# Designing a nanobody against a Peniophora YCII-related protein

The target is a YCII-related domain-containing protein from an unclassified Peniophora, possibly just one domain of it: MSAGAANLTSATTPSVKHKFVVWAPDQVDALTRRLSVREAHLKGAGQLKEKGILLYGGATLTPESIAAIQPSEKKMTGSMLLYEAESIDVIREIIEKDVYYVNNVWDTGKIVIAPFVGAMPWPAN

The starting binder is a nanobody: DVQLQASGGGSVQAGGSLRLSCVASQNILTLRGMGWYRQVPGSQRERVALISKFGPKYAGSVEGRFTISRDNAKNSIYLQMNNLKPEDSAVYYCRAITDDLYWGQGTQVTVSS

Modelled complex:
Amino acid sequence: MSAGAANLTSATTPSVKHKFVVWAPDQVDALTRRLSVREAHLKGAGQLKEKGILLYGGATLTPESIAAIQPSEKKMTGSMLLYEAESIDVIREIIEKDVYYVNNVWDTGKIVIAPFVGAMPWPAN
Amino acid sequence: DVQLQASGGGSVQAGGSLRLSCVASQNILTLRGMGWYRQVPGSQRERVALISKFGPKYAGSVEGRFTISRDNAKNSIYLQMNNLKPEDSAVYYCRAITDDLYWGQGTQVTVSS
């Protein structure tokens, strides 16, 4: 540990951040409910992305949705999210206030939050 | 900023009933949701019931025995707890959800055999 106490502004200390993956399957028959609050969910996700906390996210689909031509034919079944934060408790709080959590779009008993380490560079946009 | 005042805890024999109340400092219709959580010392806090505009959801261990409700005029939620069991003994916390999370004070529920 270097002498970080020698810095000129002791009020600003870099925090160590970690990556966390979240796997959040939906409740059975949640699609209509998911769609009804999706705009609010995406707004919240956008704010977290702007802050650098949400790194990536998306909806899982039924396998049949891969062949769907129309967007309305794609059936969402859950969320996959990648976060960066100081601790798992921060991620837990983010998840617990999400409209998908609060409105039981996600099956809250099946949500998995795990620390994550990447094995390869992030894909290009 | 949401302030929450929970009440109604106490001691009861197994098979008995209790009703918890939680009063919020602002209009509960503007909240994303409200709920009840419980904690036994040395364990993680668990969600018991949550109510949103799409209605209530319950933990499996209390479904059919507990009922969450709200009274918009009194800015309150309630937890009616029937057929109480010793494993329901815990400190119960009211929670409010906006773009942030708020907790009330805990109220002790003790169910004796």

The site is mostly helical. It includes the target's charged Glu93, Glu96 and Lys97, hydrophobic Val102, polar Asn103 and Asn104, and a separate patch at Arg33 and Val37. Numbering runs sequentially along each chain, without an antibody scheme. All structures and binding outcomes here are computed, and none has been measured.

Each round makes its replacements in the binder, starting from the best design so far, and is compared with that design.

## Aspartate 99 to asparagine

Does this replacement make the predicted binding weaker? Yes, far weaker. In CDR3, the binder's Asp99 hydrogen-bonds to the target's Lys97 through backbone, while the variant has no reliable pose. A backbone bond does not explain the loss, though negative charge near the lysine may matter.

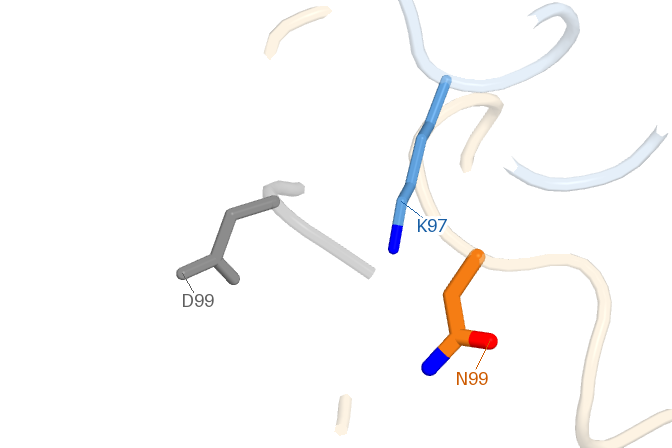
Aspartate 99 to asparagine, overlaid on the earlier pose near target Lys97, with the old side chain gray, the new one orange and the target blue. These views use one predicted model apiece and draw its polar contacts as dashes; a bond that most other predictions lack is treated as absent in the text.

## Serine 52 to threonine, lysine 57 to asparagine, aspartate 99 to glycine

How would you describe their predicted impact on binding? Negative. In CDR2, Ser52 touches the target's Val102 and hydrogen-bonds to its Asn103, while Lys57 rests against its Asn104. The variant cannot be placed confidently, and no single replacement can be blamed.

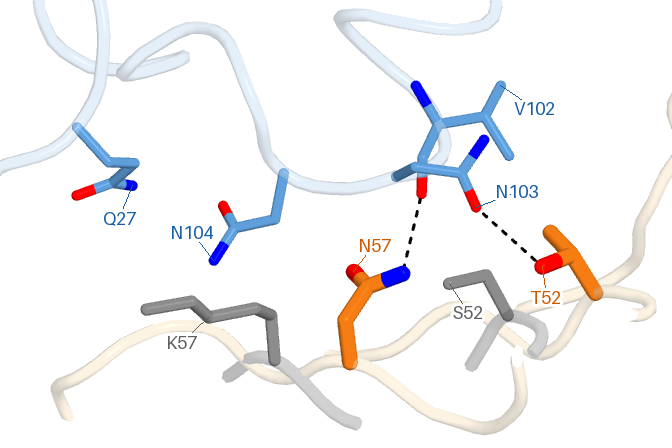
Serine 52 to threonine and lysine 57 to asparagine, with target Val102, Asn103 and Asn104.

## Leucine 50 to phenylalanine, isoleucine 97 to tyrosine, aspartate 99 to glutamine

True or false: with these replacements, the nanobody is predicted to bind less well. True, much less well. The binder's Leu50 and Ile97 both lie against the target's Val102, and Ile97 also meets its Lys97. No dependable pose emerges. Aromatic rings may crowd this patch, but losing Asp99 could be enough.

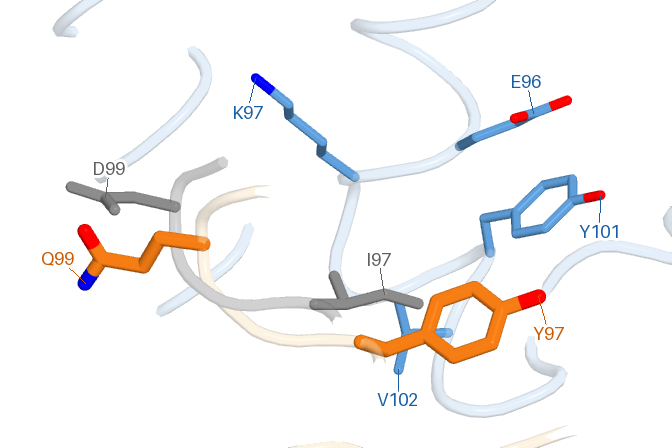
Isoleucine 97 to tyrosine and aspartate 99 to glutamine, with target Glu96, Lys97 and Val102.

## Arginine 32 to asparagine, serine 52 to asparagine, lysine 57 to glutamine

True or false: this set costs some predicted binding. True, a great deal. In CDR1, Arg32 hydrogen-bonds to the backbone of the target's Lys97 and touches its Val99. Changing it along with both CDR2 residues leaves the pose uncertain and the cause unresolved.

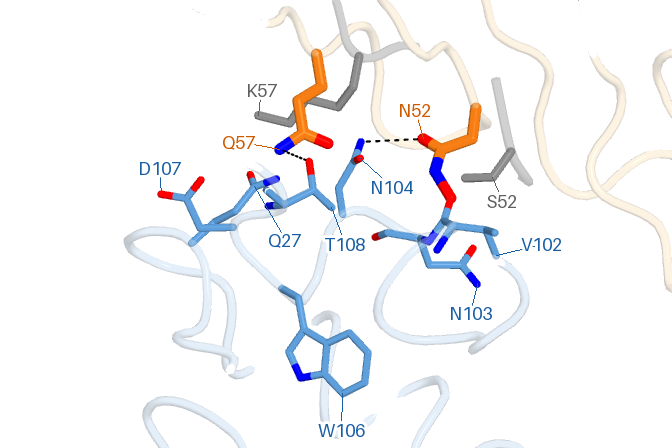
Lysine 57 to glutamine and serine 52 to asparagine, with target Val102, Asn103 and Asn104.

## Arginine 32 to asparagine

Would dropping this single replacement mean missing a better binder? No, predicted binding declines. The model finds no convincing pose. Asparagine may be too short to reach the target's Lys97 backbone as arginine does, with nothing else here to compensate.

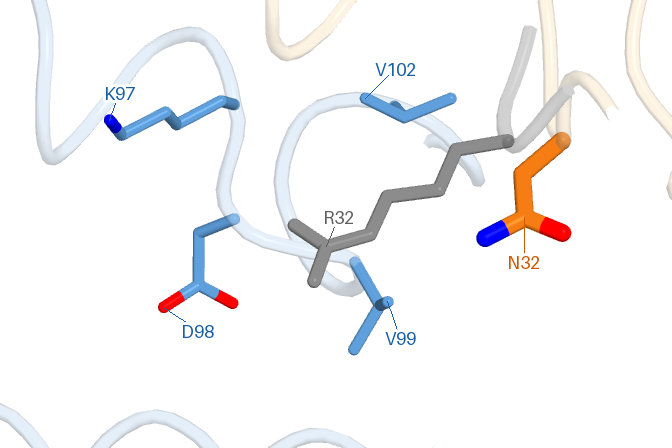
Arginine 32 to asparagine, overlaid on the earlier pose, with target Lys97, Val99 and Val102.

## Phenylalanine 54 to valine

Say whether this hurts or helps predicted binding. It hurts. The CDR2 ring of Phe54 lies against the target's Arg33, Val37 and Asn103. The variant has no trustworthy pose, plausibly because valine, though hydrophobic, is too small to span that surface.

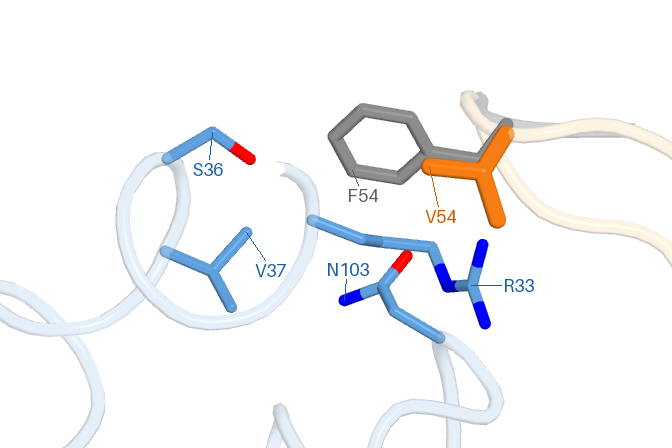
Phenylalanine 54 to valine, overlaid on the earlier pose, with target Arg33, Val37 and Asn103.

## Arginine 32 to serine, leucine 50 to valine, leucine 101 to proline

Is this variant expected to be a weaker binder? Yes, much weaker. Besides shortening residues 32 and 50, it replaces CDR3's Leu101, which touches the target's Glu93 and Lys97. The pose is unresolved. Lost packing or proline's backbone constraint could each contribute.

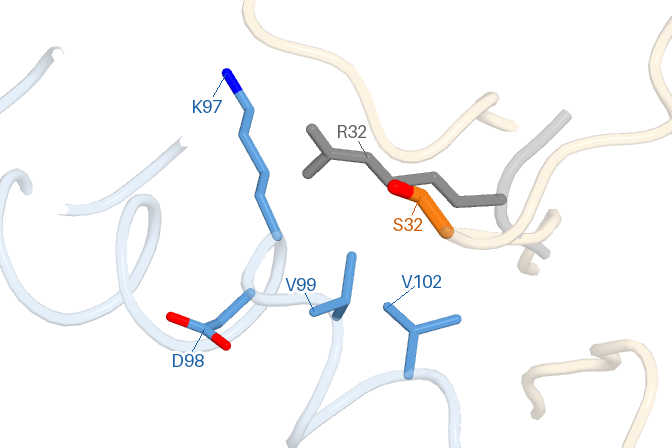
Arginine 32 to serine, with target Lys97, Val99 and Val102.

## Leucine 101 to asparagine

What impact does this have on predicted binding? Negligible. Asparagine only grazes the target's Glu93 and Lys97, where leucine packs. Elsewhere, the binder's Gln44 gains a hydrogen bond to target Asp89, its Arg47 switches from target Thr108 to Tyr101, and its Arg32 meets target Val102 as Leu50 lets go. Leucine seems dispensable, but with no gain the starting design stays.

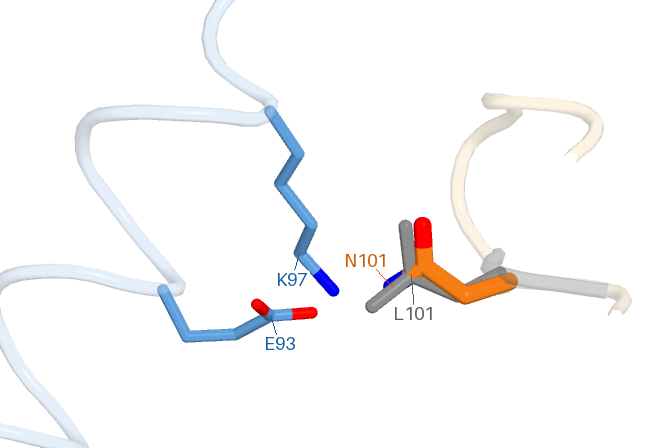
Leucine 101 to asparagine, with the old binder overlaid on the new pose beside target Glu93 and Lys97.

## Lysine 57 to tyrosine

True or false: the nanobody's modelled binding now falls short of the best design so far. False; it is predicted to bind better. Both side chains rest against the target's Asn104, so the contacts alone do not explain the gain. A flat ring may sit against the amide better than a flexible, charged chain. Tyr57 is carried forward.

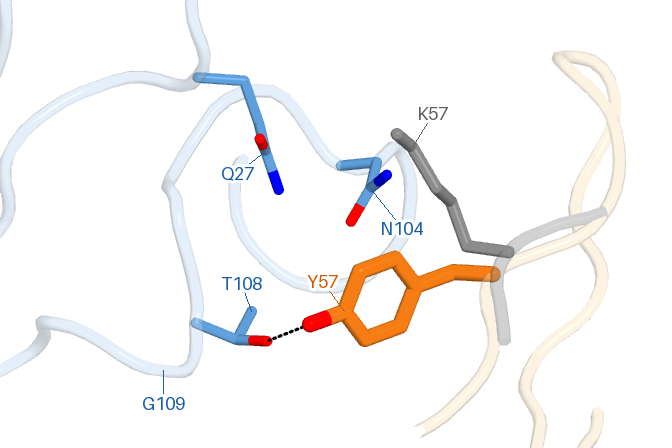
Lysine 57 to tyrosine, with target Asn104, Thr108 and Gly109.

## Arginine 32 to threonine, tyrosine 57 to histidine, arginine 95 to serine

True or false: these replacements sacrifice some predicted binding. False; the prediction improves. His57 keeps the contact with the target's Asn104 and adds hydrogen bonds to the backbone of its Tyr101 and Val102. Thr32 still touches target Val102 but gives up Lys97 and Val99.

In CDR3, Ser95 loses arginine's salt bridge to target Glu96, which the binder's Tyr37 now touches. The binder's Leu50 leaves target Val102. Histidine's new bonds are a plausible source of the gain, but no variant isolates them. All three replacements are carried forward.

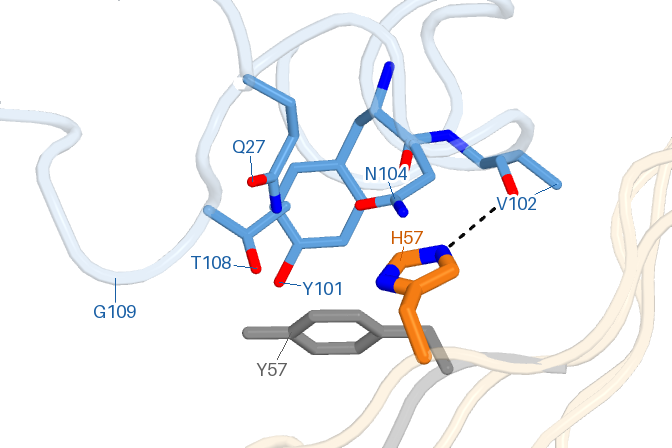
Tyrosine 57 to histidine, with target Tyr101, Val102 and Asn104.

## Aspartate 100 to proline

Would leaving this one out mean overlooking a better binder? No, predicted binding falls sharply. In CDR3, Asp100 forms a salt bridge with the target's Lys97, whereas proline makes no lasting contact. The lost charge pair probably matters, and proline may also distort the loop.

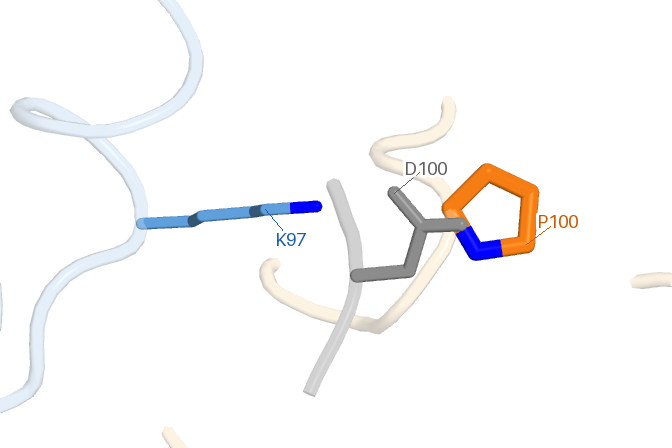
Aspartate 100 to proline, with target Lys97.

## Isoleucine 97 to aspartate

Does this hurt or help binding in the model? It hurts badly. Isoleucine nestles against the target's Lys97 and Val102, and the variant yields no reliable pose. Despite the nearby lysine, this spot appears to favor hydrocarbon over a carboxylate, which is costly to bury.

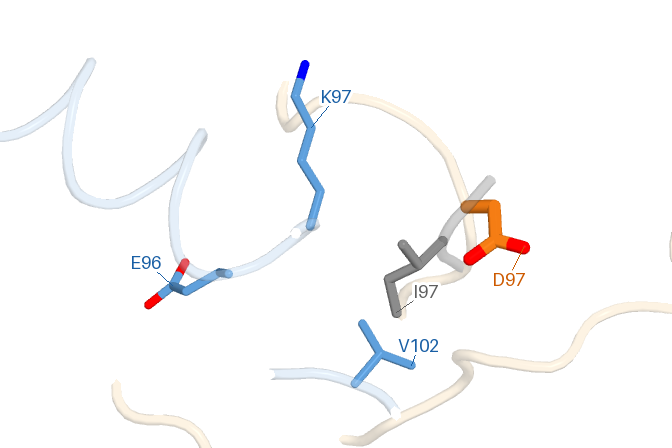
Isoleucine 97 to aspartate, overlaid on the earlier pose, with target Glu96, Lys97 and Val102.

## Serine 52 to tyrosine

Does the predicted binding weaken? Yes, greatly. Serine fits against the target's Val102 and hydrogen-bonds to its Asn103, while the tyrosine variant cannot be placed with confidence. The space is probably tight, consistent with the poorer results for combinations carrying threonine or asparagine here.

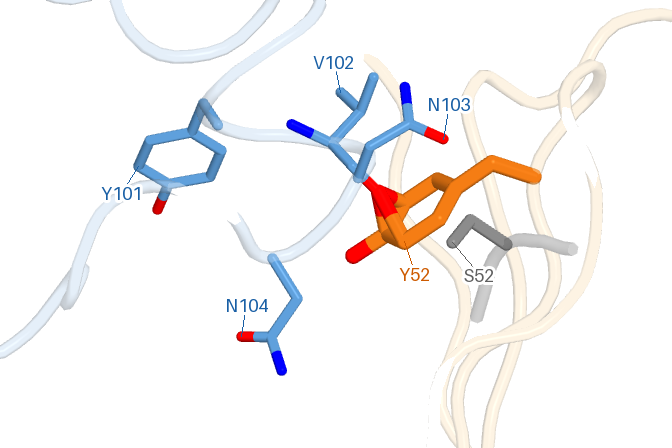
Serine 52 to tyrosine, with target Val102, Asn103 and Asn104.

## Leucine 101 to tryptophan

How would you rate the effect on predicted binding? Negative. Leucine at this stage touches only the target's Lys97, and tryptophan reaches its Glu96 too. The extra contact does not pay, perhaps because a large ring covers charged groups without pairing with them.

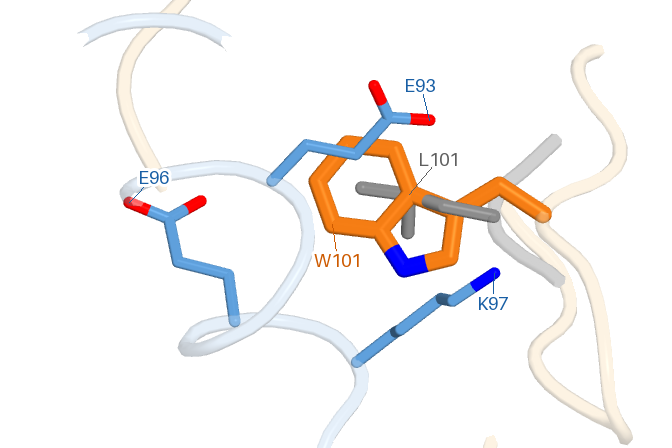
Leucine 101 to tryptophan, with target Glu93, Glu96 and Lys97.

## Histidine 57 to glutamine

True or false: the nanobody is no longer expected to bind as well. True, it is predicted to bind less well. Glutamine keeps the bonds to the backbone of target Tyr101 and Val102, and hydrogen-bonds to Asn104 instead of packing against it. The binder's Gln44 and Ser52 gain hydrogen bonds, but its Phe54 loses target Val37. Ring packing may count for more here than added hydrogen bonds.

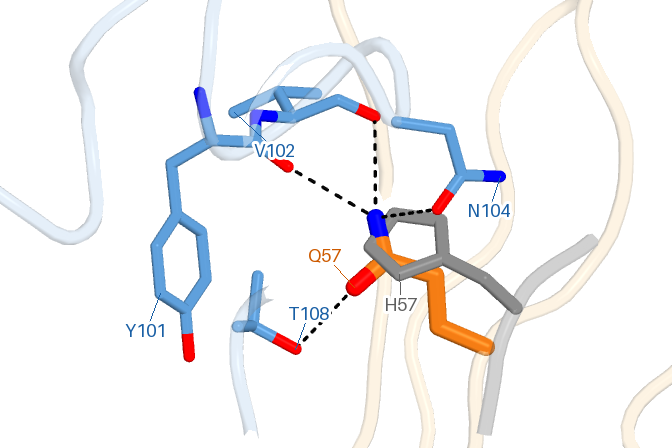
Histidine 57 to glutamine, with target Tyr101, Val102 and Asn104.

## Glycine 33 to tyrosine

True or false: this takes away some predicted binding. True, and the loss is large. In CDR1, Gly33 just brushes the target's Val102, and the variant has no dependable pose. Having no side chain may be what lets the binder approach closely.

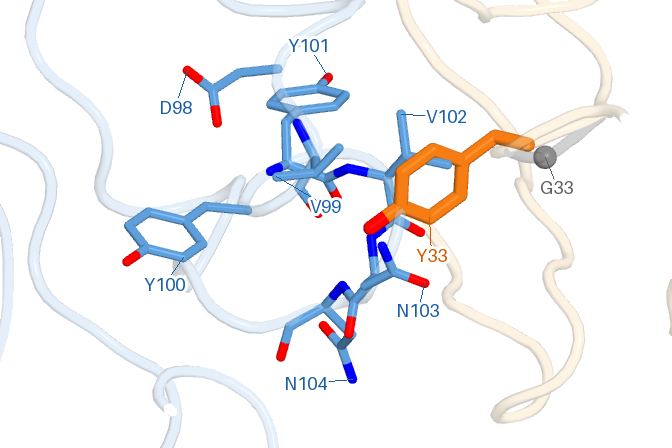
Glycine 33 to tyrosine, overlaid on the earlier pose, with target Val99, Tyr101 and Val102.

## Leucine 101 to arginine

Would skipping this replacement mean missing a better binder? Yes, it is predicted to bind better. Arginine keeps leucine's contact with the target's Lys97, packs against its Glu96, and forms salt bridges with its Glu93 and Glu96. Charge pairing, which neither asparagine nor tryptophan offers, probably outweighs the binder's Asp100 now lying near the like-charged target Glu93. Arg101 is kept.

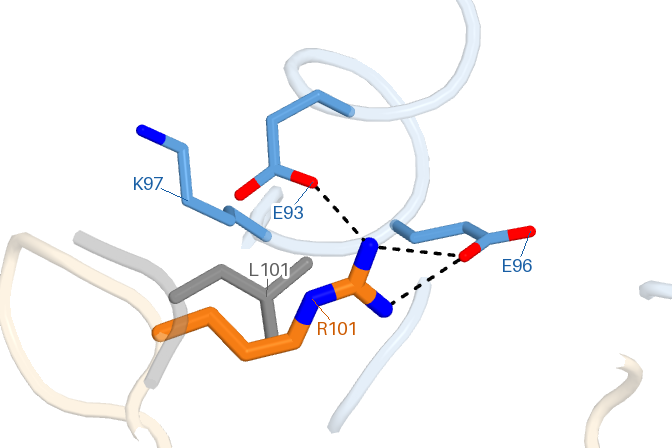
Leucine 101 to arginine, with target Glu93, Glu96 and Lys97.

## What this target wants from a binder

The best design overall carries Thr32, His57, Ser95 and Arg101. Its predicted binding is far better than the start's, with moderate confidence in the modelled interface.

Its sequence is: DVQLQASGGGSVQAGGSLRLSCVASQNILTLTGMGWYRQVPGSQRERVALISKFGPHYAGSVEGRFTISRDNAKNSIYLQMNNLKPEDSAVYYCSAITDDRYWGQGTQVTVSS

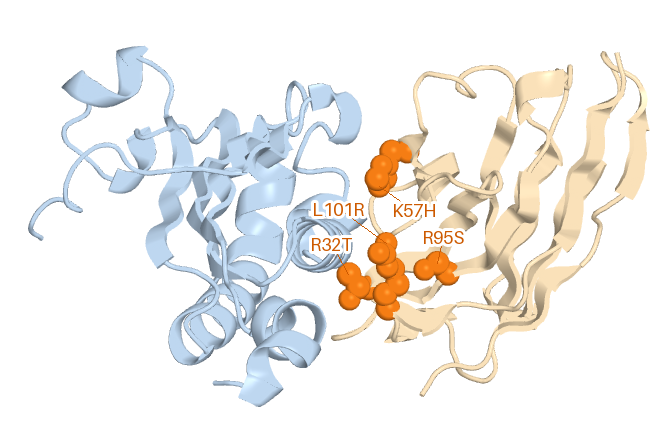
The final complex, with the target pale blue, the binder pale orange and side chains that differ from the start as orange spheres.

Around the target's Val102 and Asn103, the predictions favor a close fit: glycine at binder position 33, a small hydroxyl side chain at 52 and a branched hydrophobic one at 97. They favor rings at 54, against target Arg33 and Val37, and at 57, against target Asn104, where histidine also bonds to nearby backbone.

Along the charged helix, they favor the binder's Asp100 opposite target Lys97 and its Arg101 opposite target Glu93 and Glu96. They also favor keeping Asp99, for reasons the contacts leave unclear. The framework's Gln44 and Arg47 add hydrogen bonds but are never varied, and Thr32 and Ser95 are supported only in combination with His57.

The predictions argue against bulk at binder positions 33 and 52, valine at 54, a carboxylate at 97, proline at 100 and tryptophan at 101.